The binder covered a largely helical surface of a VapC9 PIN-like domain-containing protein from Altarchaeum. Nonpolar side chains lined this patch, with charged residues and a stretch of exposed backbone beside them.

Target sequence: MTFVILDADFLSSFLKIQKLNCIKEFFGMDELIVTTAVFREISMTKLINNLIEIRWINVEEIKEESWDIKLIDKREFSELGEGEKESILWCKKHPDSIFLINDKKARTIAWRNIIKVFGWSYLVP

Starting minibinder, 68 residues: SEEEAARIEAEFKDRLRRIVQNGGPPEAFKRLIRDALAKGSKGMAKAAYKFARAFDPDFDFEEKHRLQ

This is the structural model for those sequences.
Amino acid sequence: MTFVILDADFLSSFLKIQKLNCIKEFFGMDELIVTTAVFREISMTKLINNLIEIRWINVEEIKEESWDIKLIDKREFSELGEGEKESILWCKKHPDSIFLINDKKARTIAWRNIIKVFGWSYLVP
Amino acid sequence: SEEEAARIEAEFKDRLRRIVQNGGPPEAFKRLIRDALAKGSKGMAKAAYKFARAFDPDFDFEEKHRLQ
């Protein structure tokens, strides 16, 4: 099963322009996934007003055992933000996931761990 | 009326935003969920529950079956 999961900067950018539904439709999904850390981060900004209106975002918790997953570049992984860490762990538990993220360091770590990653330029001309 | 329902929902959205801005205390989410269910606003109750879970992984709501 394929999942599309968004980093906080990616989520916030599309919320600001009110185009998050376009991402969902582009990938042919009923839902987009964010982790609890990403959802909480955006909820604490002015974008909460936009976020409240979208009922089809699937907020996923990272289970405690997922933190035991073996990762390449573990030291650099530990330096990532909590949303980035949770998103990478989610993708490791769900190997056919697509991770939408702009941060170069996080994208590199995800790619090295065999995660499909796309940045903003892939979706926005 | 549709206008009254929209005003009730807007009020719940304002309450939800304020709860989150105040750090998302679990008891505040629980009160909002109960109030939303009492007004027949199951959509807002579900939304409040989603936010509550994001702020507290151990969040529990005794009447969770009413969110189905």

Binder helix 1 lay against target I48 and I52 and made salt bridges to target E53 and R55. Helix 3 covered target F39 and its neighbors and reached across to V59 and E61. All structures and outcomes here came from computational prediction, and none was confirmed by experiment.

## Design 1: F51Y

F51Y sharply reduced predicted binding relative to the starting design, the first incumbent. Binder F51, on helix 3, had nestled among target F39, S43, I48, L51 and I52. Tyrosine added a hydroxyl to that mostly nonpolar site, and the complex could no longer be modelled reliably. The hydroxyl may have been hard to accommodate in this particular binder background.

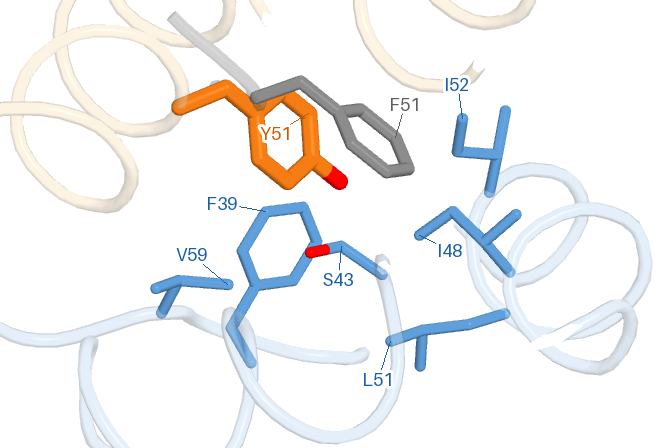
Binder F51Y near target F39, S43, I48, L51, I52 and V59, with the old side chain gray, the new one orange and target residues blue. The close-ups each come from a single predicted structure, whose polar contacts are dashed; the description keeps to bonds found in a majority of the models.

## Design 2: R17Q+F55P

With R17Q+F55P, predicted binding fell steeply and the binder's placement became uncertain. On helix 1, R17 had touched target I48 and hydrogen-bonded to N49, while binder F55 on helix 3 had covered target R40, S43 and M44. Glutamine has a shorter reach, and proline removes the aromatic ring and can disrupt a helix. Either edit could have been responsible.

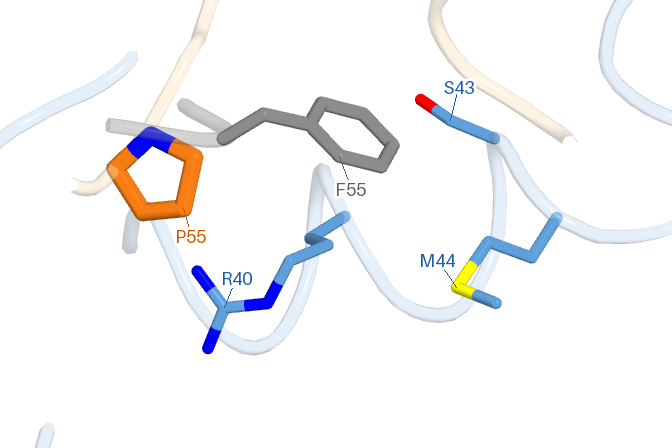
F55P laid onto the incumbent's pose, beside target R40, S43 and M44.

## Design 3: K50V+F55Y

K50V+F55Y greatly reduced predicted binding. Binder K50, on helix 3, had rested against target F39 and V59 and hydrogen-bonded to the backbone of target R55 and I57. Valine has neither that length nor a polar tip, and tyrosine put a hydroxyl on the ring facing target R40, S43 and M44. No dependable complex emerged, and the two effects could not be separated.

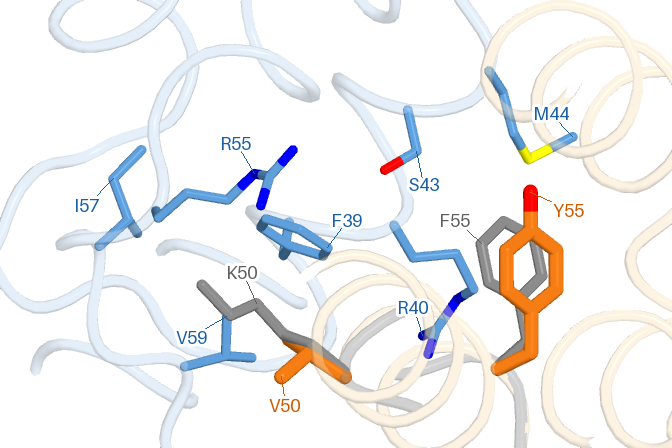
K50V+F55Y laid onto the incumbent's pose, near target F39, R40, S43, M44, R55, I57 and V59.

## Design 4: E9K

Predicted binding was reduced by E9K. On helix 1, E9 had formed a salt bridge with target R55, whereas the lysine paired with target E53. The new bridge was apparently a poor exchange, perhaps because binder K13 already engaged E53 and target R55 had lost its acidic partner.

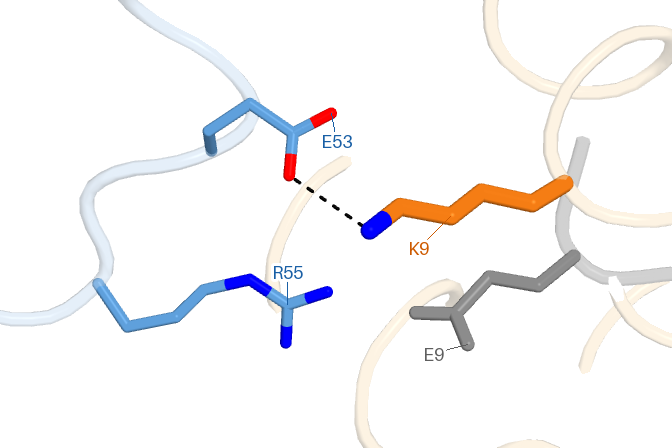
E9K with target E53 and R55.

## Design 5: P25D+D56L

P25D+D56L greatly improved predicted binding and became the incumbent. Both positions lay in binder loops, and neither touched the target consistently before or after. Elsewhere, binder Q21 gained hydrogen bonds to the backbone of target S43 and T45, and the salt bridge from binder R53 to target E61 lapsed. The loop edits may have altered how the helices were presented, but neither could be credited individually.

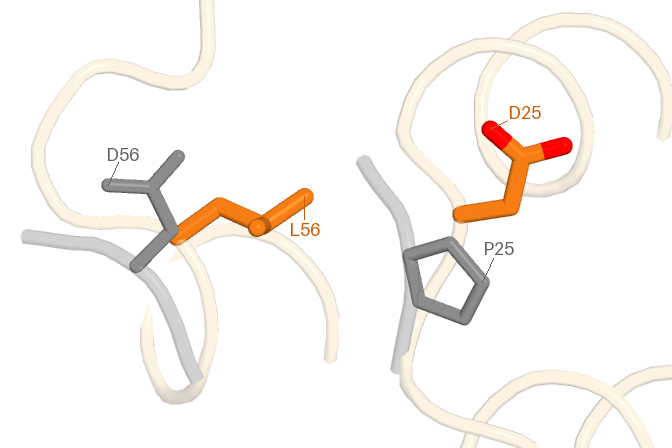
P25D+D56L, with no target residue near enough to be drawn.

## Design 6: R53H+A54F

R53H+A54F brought a large drop in predicted binding, leaving no trustworthy arrangement of the chains. Both positions were on helix 3. Binder R53 had only grazed target E61, but A54 had sat against target F39 with a backbone hydrogen bond to R40. A phenyl ring may have crowded that close approach, although the histidine could also have contributed.

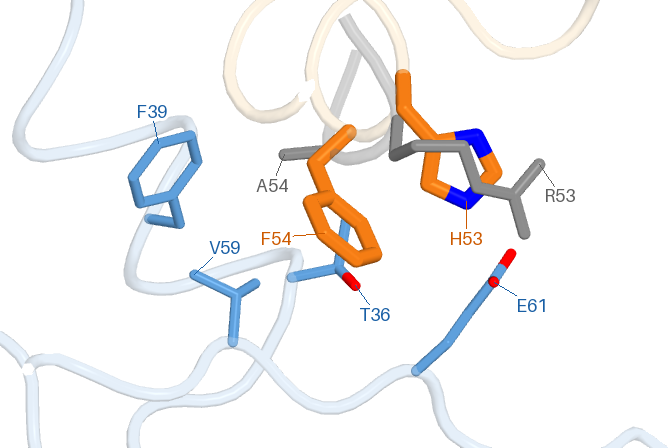
R53H+A54F near target T36, F39, V59 and E61.

## Design 7: L16F+V20A

For L16F+V20A, predicted binding was much reduced. These helix 1 residues had supplied nonpolar contacts, L16 to target I52 and V20 to target I48. Enlarging one and shrinking the other kept the surface hydrophobic but plausibly spoiled its shape. The binder's position was too uncertain to interpret new contacts.

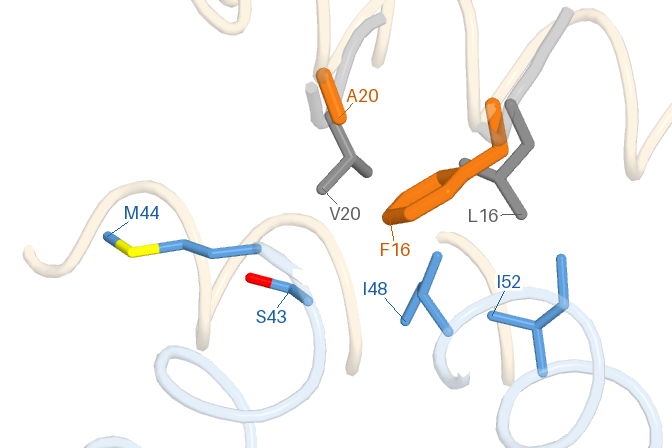
L16F+V20A facing target S43, M44, I48 and I52.

## Design 8: E9K+M44I

E9K+M44I cut predicted binding severely, and no reliable docking remained. The charge reversal again removed the acid that had paired with target R55. Binder M44, on helix 3, had merely brushed that same arginine, and its β-branched replacement is less favorable in a helix. Since E9K had been unfavorable alone, the isoleucine's share was unclear.

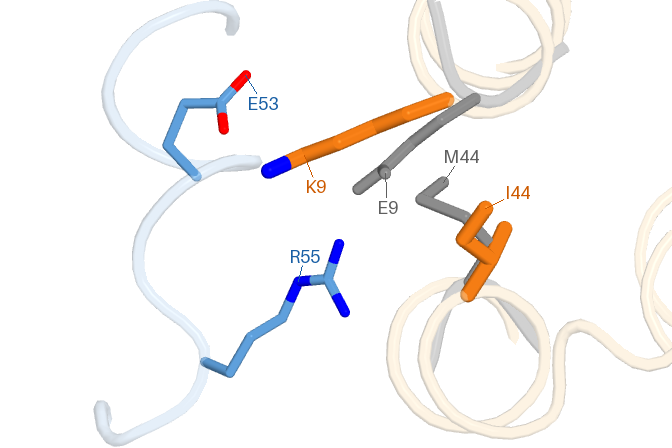
E9K+M44I laid onto the incumbent's pose, near target E53 and R55.

## Design 9: R53A

R53A left predicted binding essentially unchanged, and the incumbent was retained. Binder R53 had made only marginal contact with target E61, and alanine made no lasting contact at all. The long, charged side chain therefore seemed dispensable in this background.

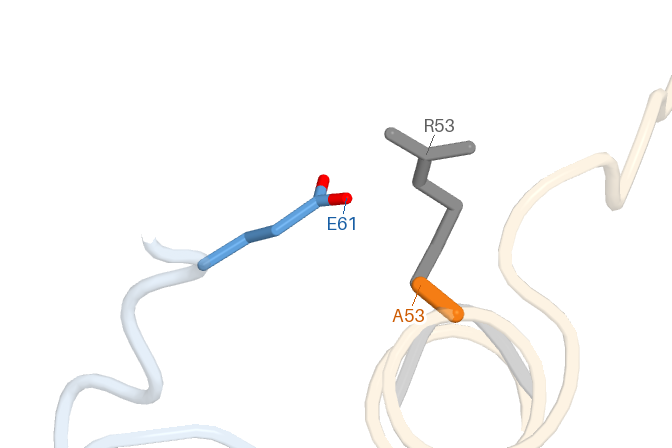
R53A with target E61.

## Design 10: F51V+F55W

Predicted binding dropped far below the incumbent's with F51V+F55W. Valine removed much of the bulk that binder F51 had set against target F39, I48, L51 and I52. Tryptophan enlarged the ring that lay over target R40, S43 and M44. A gap at one site or crowding at the other could explain why no convincing complex formed.

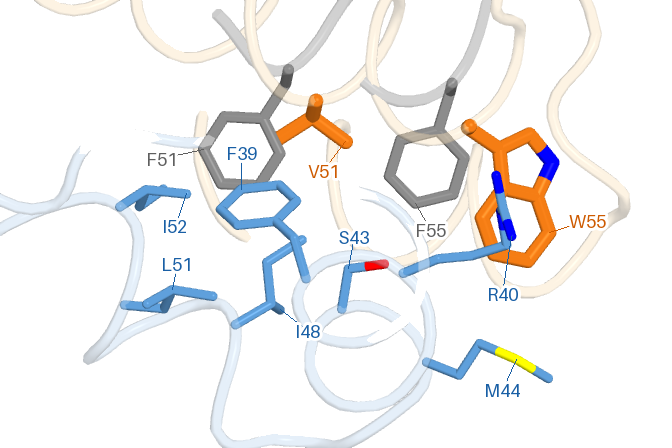
F51V+F55W among target F39, R40, S43, M44, I48, L51 and I52.

## Design 11: Q21V+L56D

Q21V+L56D strongly reduced predicted binding and left the binding mode unresolved. On helix 1, Q21 had touched target I48 and hydrogen-bonded to the backbone of S43 and T45, bonds that a valine side chain cannot make. L56D restored the original aspartate in a binder loop without steady target contact. The loss could have come from the missing amide, the loop reversion or both.

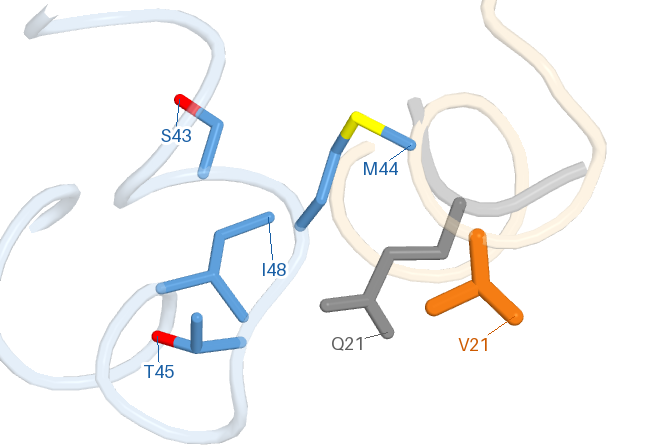
Q21V beside target S43, M44, T45 and I48.

## Design 12: A47N

A47N improved predicted binding and was carried forward with P25D+D56L. On helix 3, alanine had simply touched target R55. Asparagine kept that contact and added a hydrogen bond to the backbone of target I52, suggesting that a short amide suited this spot. Binder V20 also gained contact with target S43, and binder R53 recovered its salt bridge to target E61, while the hydrogen bonds from binder Q21 disappeared.

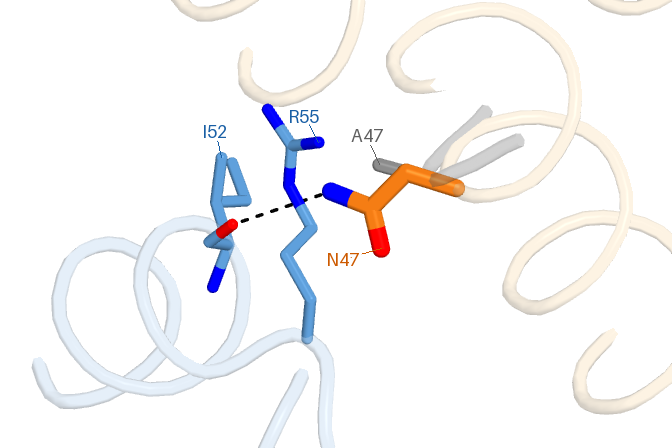
A47N with target I52 and R55.

## Design 13: A54D

Under A54D, predicted binding was heavily reduced. The aspartate still touched target F39 and reached V59, but alanine's backbone hydrogen bond to target R40 was gone. The binder shifted, losing the salt bridge from its E9 to target R55 and the nonpolar contact from its K13 to target E53. A larger, charged group was probably a poor match for this tight, hydrophobic spot.

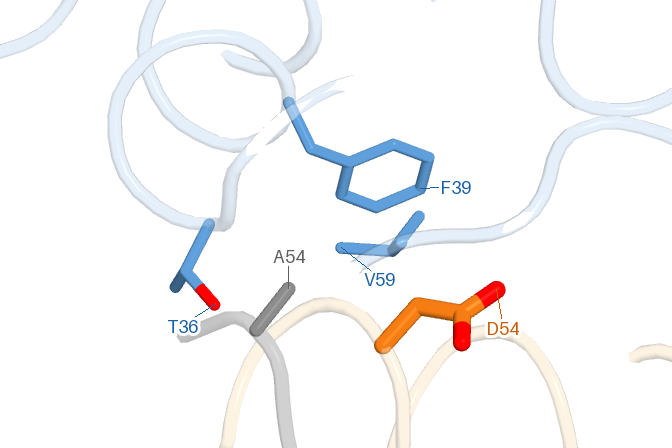
A54D near target T36, F39 and V59.

## Design 14: L16Q+F51N

L16Q+F51N lowered predicted binding substantially. Both new amides touched target I52 and hydrogen-bonded to its backbone, but the contacts that binder F51 had made with target F39, S43 and L51 vanished. Binder K13 also lost its contact with target I52 and its salt bridge to E53. Binder R17, V20 and K50 found new contacts, yet the gains apparently could not replace the nonpolar coverage of leucine and phenylalanine.

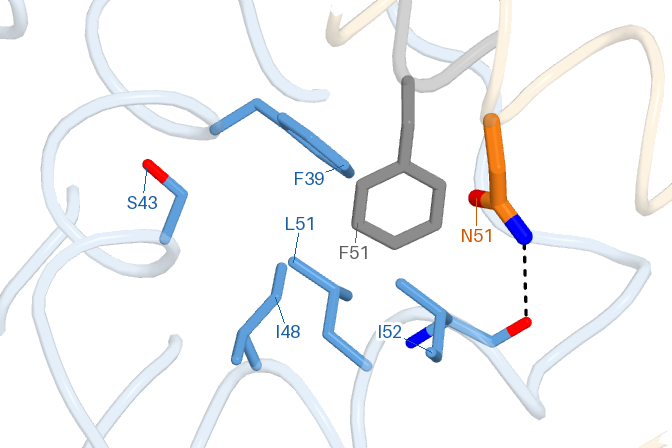
F51N among target F39, S43, I48, L51 and I52.

## Design 15: N47Y+F51I

The pair N47Y+F51I reduced predicted binding by a wide margin, with no well-defined complex. Tyrosine replaced the compact amide that had bonded to the backbone of target I52 and touched R55. Isoleucine kept binder position 51 hydrophobic but removed the flat ring next to target F39 and L51. Either change in shape may have disturbed the seating of helix 3.

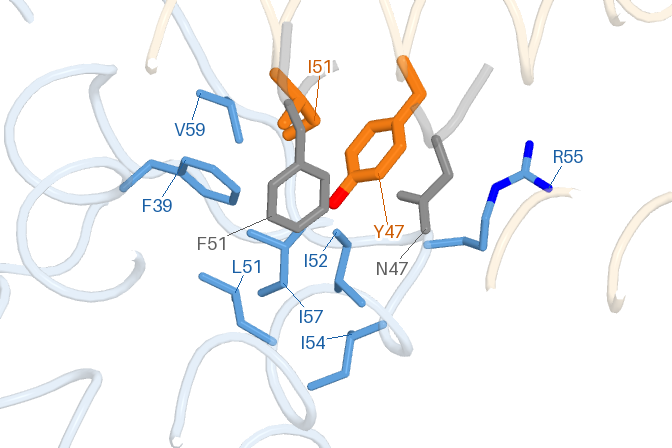
N47Y+F51I near target F39, L51, I52, I54, R55, I57 and V59.

## Design 16: K13R

K13R caused a large reduction in predicted binding despite preserving the charge. On helix 1, lysine had lain against target I52 and E53 and formed a salt bridge with E53, close to the positively charged target R55. Arginine's broader head may have fitted poorly beside that like charge, though the model gave no reliable geometry to check this.

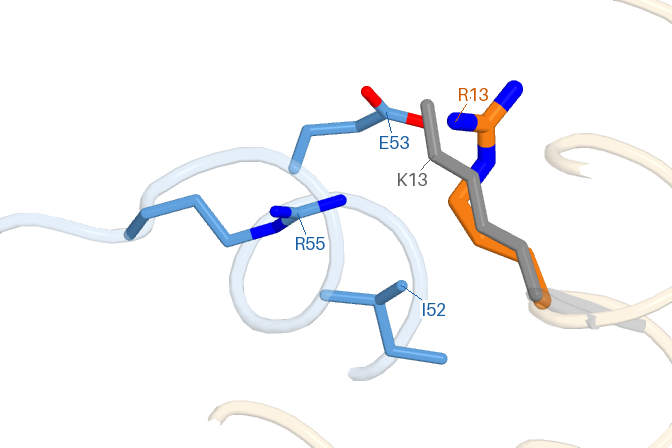
K13R laid onto the incumbent's pose, near target I52, E53 and R55.

## Design 17: M44F+F51Y

With M44F+F51Y, predicted binding improved, making this design the incumbent. Binder F44 only skimmed target R55, as methionine had. Y51 kept the ring's contacts with target F39 and L51 and exchanged S43 and I52 for I48, while binder Q21 regained its hydrogen bonds to the backbone of target S43 and T45. F51Y had been strongly unfavorable in the starting design, so its effect seemed to depend on M44F, the earlier retained edits or both. The contacts did not reveal which.

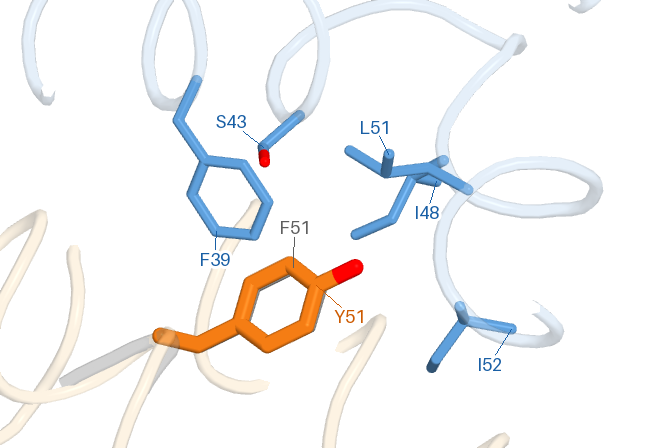
F51Y among target F39, S43, I48, L51 and I52.

## What the predictions favored

The best design overall carried P25D+M44F+A47N+F51Y+D56L. Its interface was confidently modelled, and its predicted binding was greatly improved over the start.

Final sequence: SEEEAARIEAEFKDRLRRIVQNGGDPEAFKRLIRDALAKGSKGFAKNAYKYARAFLPDFDFEEKHRLQ

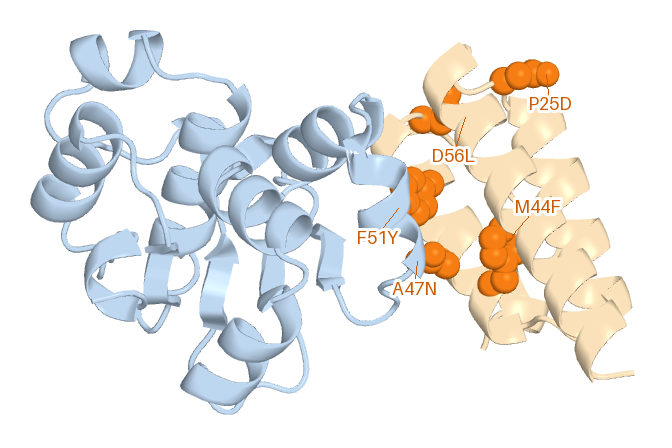
The whole final complex, with the target pale blue, the binder pale orange and side chains differing from the start as orange spheres.

The predictions favored nonpolar coverage of target F39, I48, L51 and I52. On the binder, this meant an aromatic ring at 51, with tyrosine accepted only in the later background, along with L16, V20 and a small alanine at 54. Binder F55 covered target R40, S43 and M44, and every design replacing it fared worse, though always with a second edit.

Around that core, the favored polar groups were an acid at binder 9 for target R55, lysine at 13 for target E53, and asparagine at 47 for the backbone of target I52. Binder Q21 and K50 also bonded to target backbone, but neither was tested alone. Binder R53 appeared optional where tested, whereas the loop pair D25 and L56 helped without steady target contact.

The predictions argued against lysine at binder 9, arginine at 13 and aspartate at 54. Paired edits also cautioned against bulk at 47 or 54, nonaromatic residues at 51, and trading the hydrophobic core for polar side chains, even ones that made new hydrogen bonds.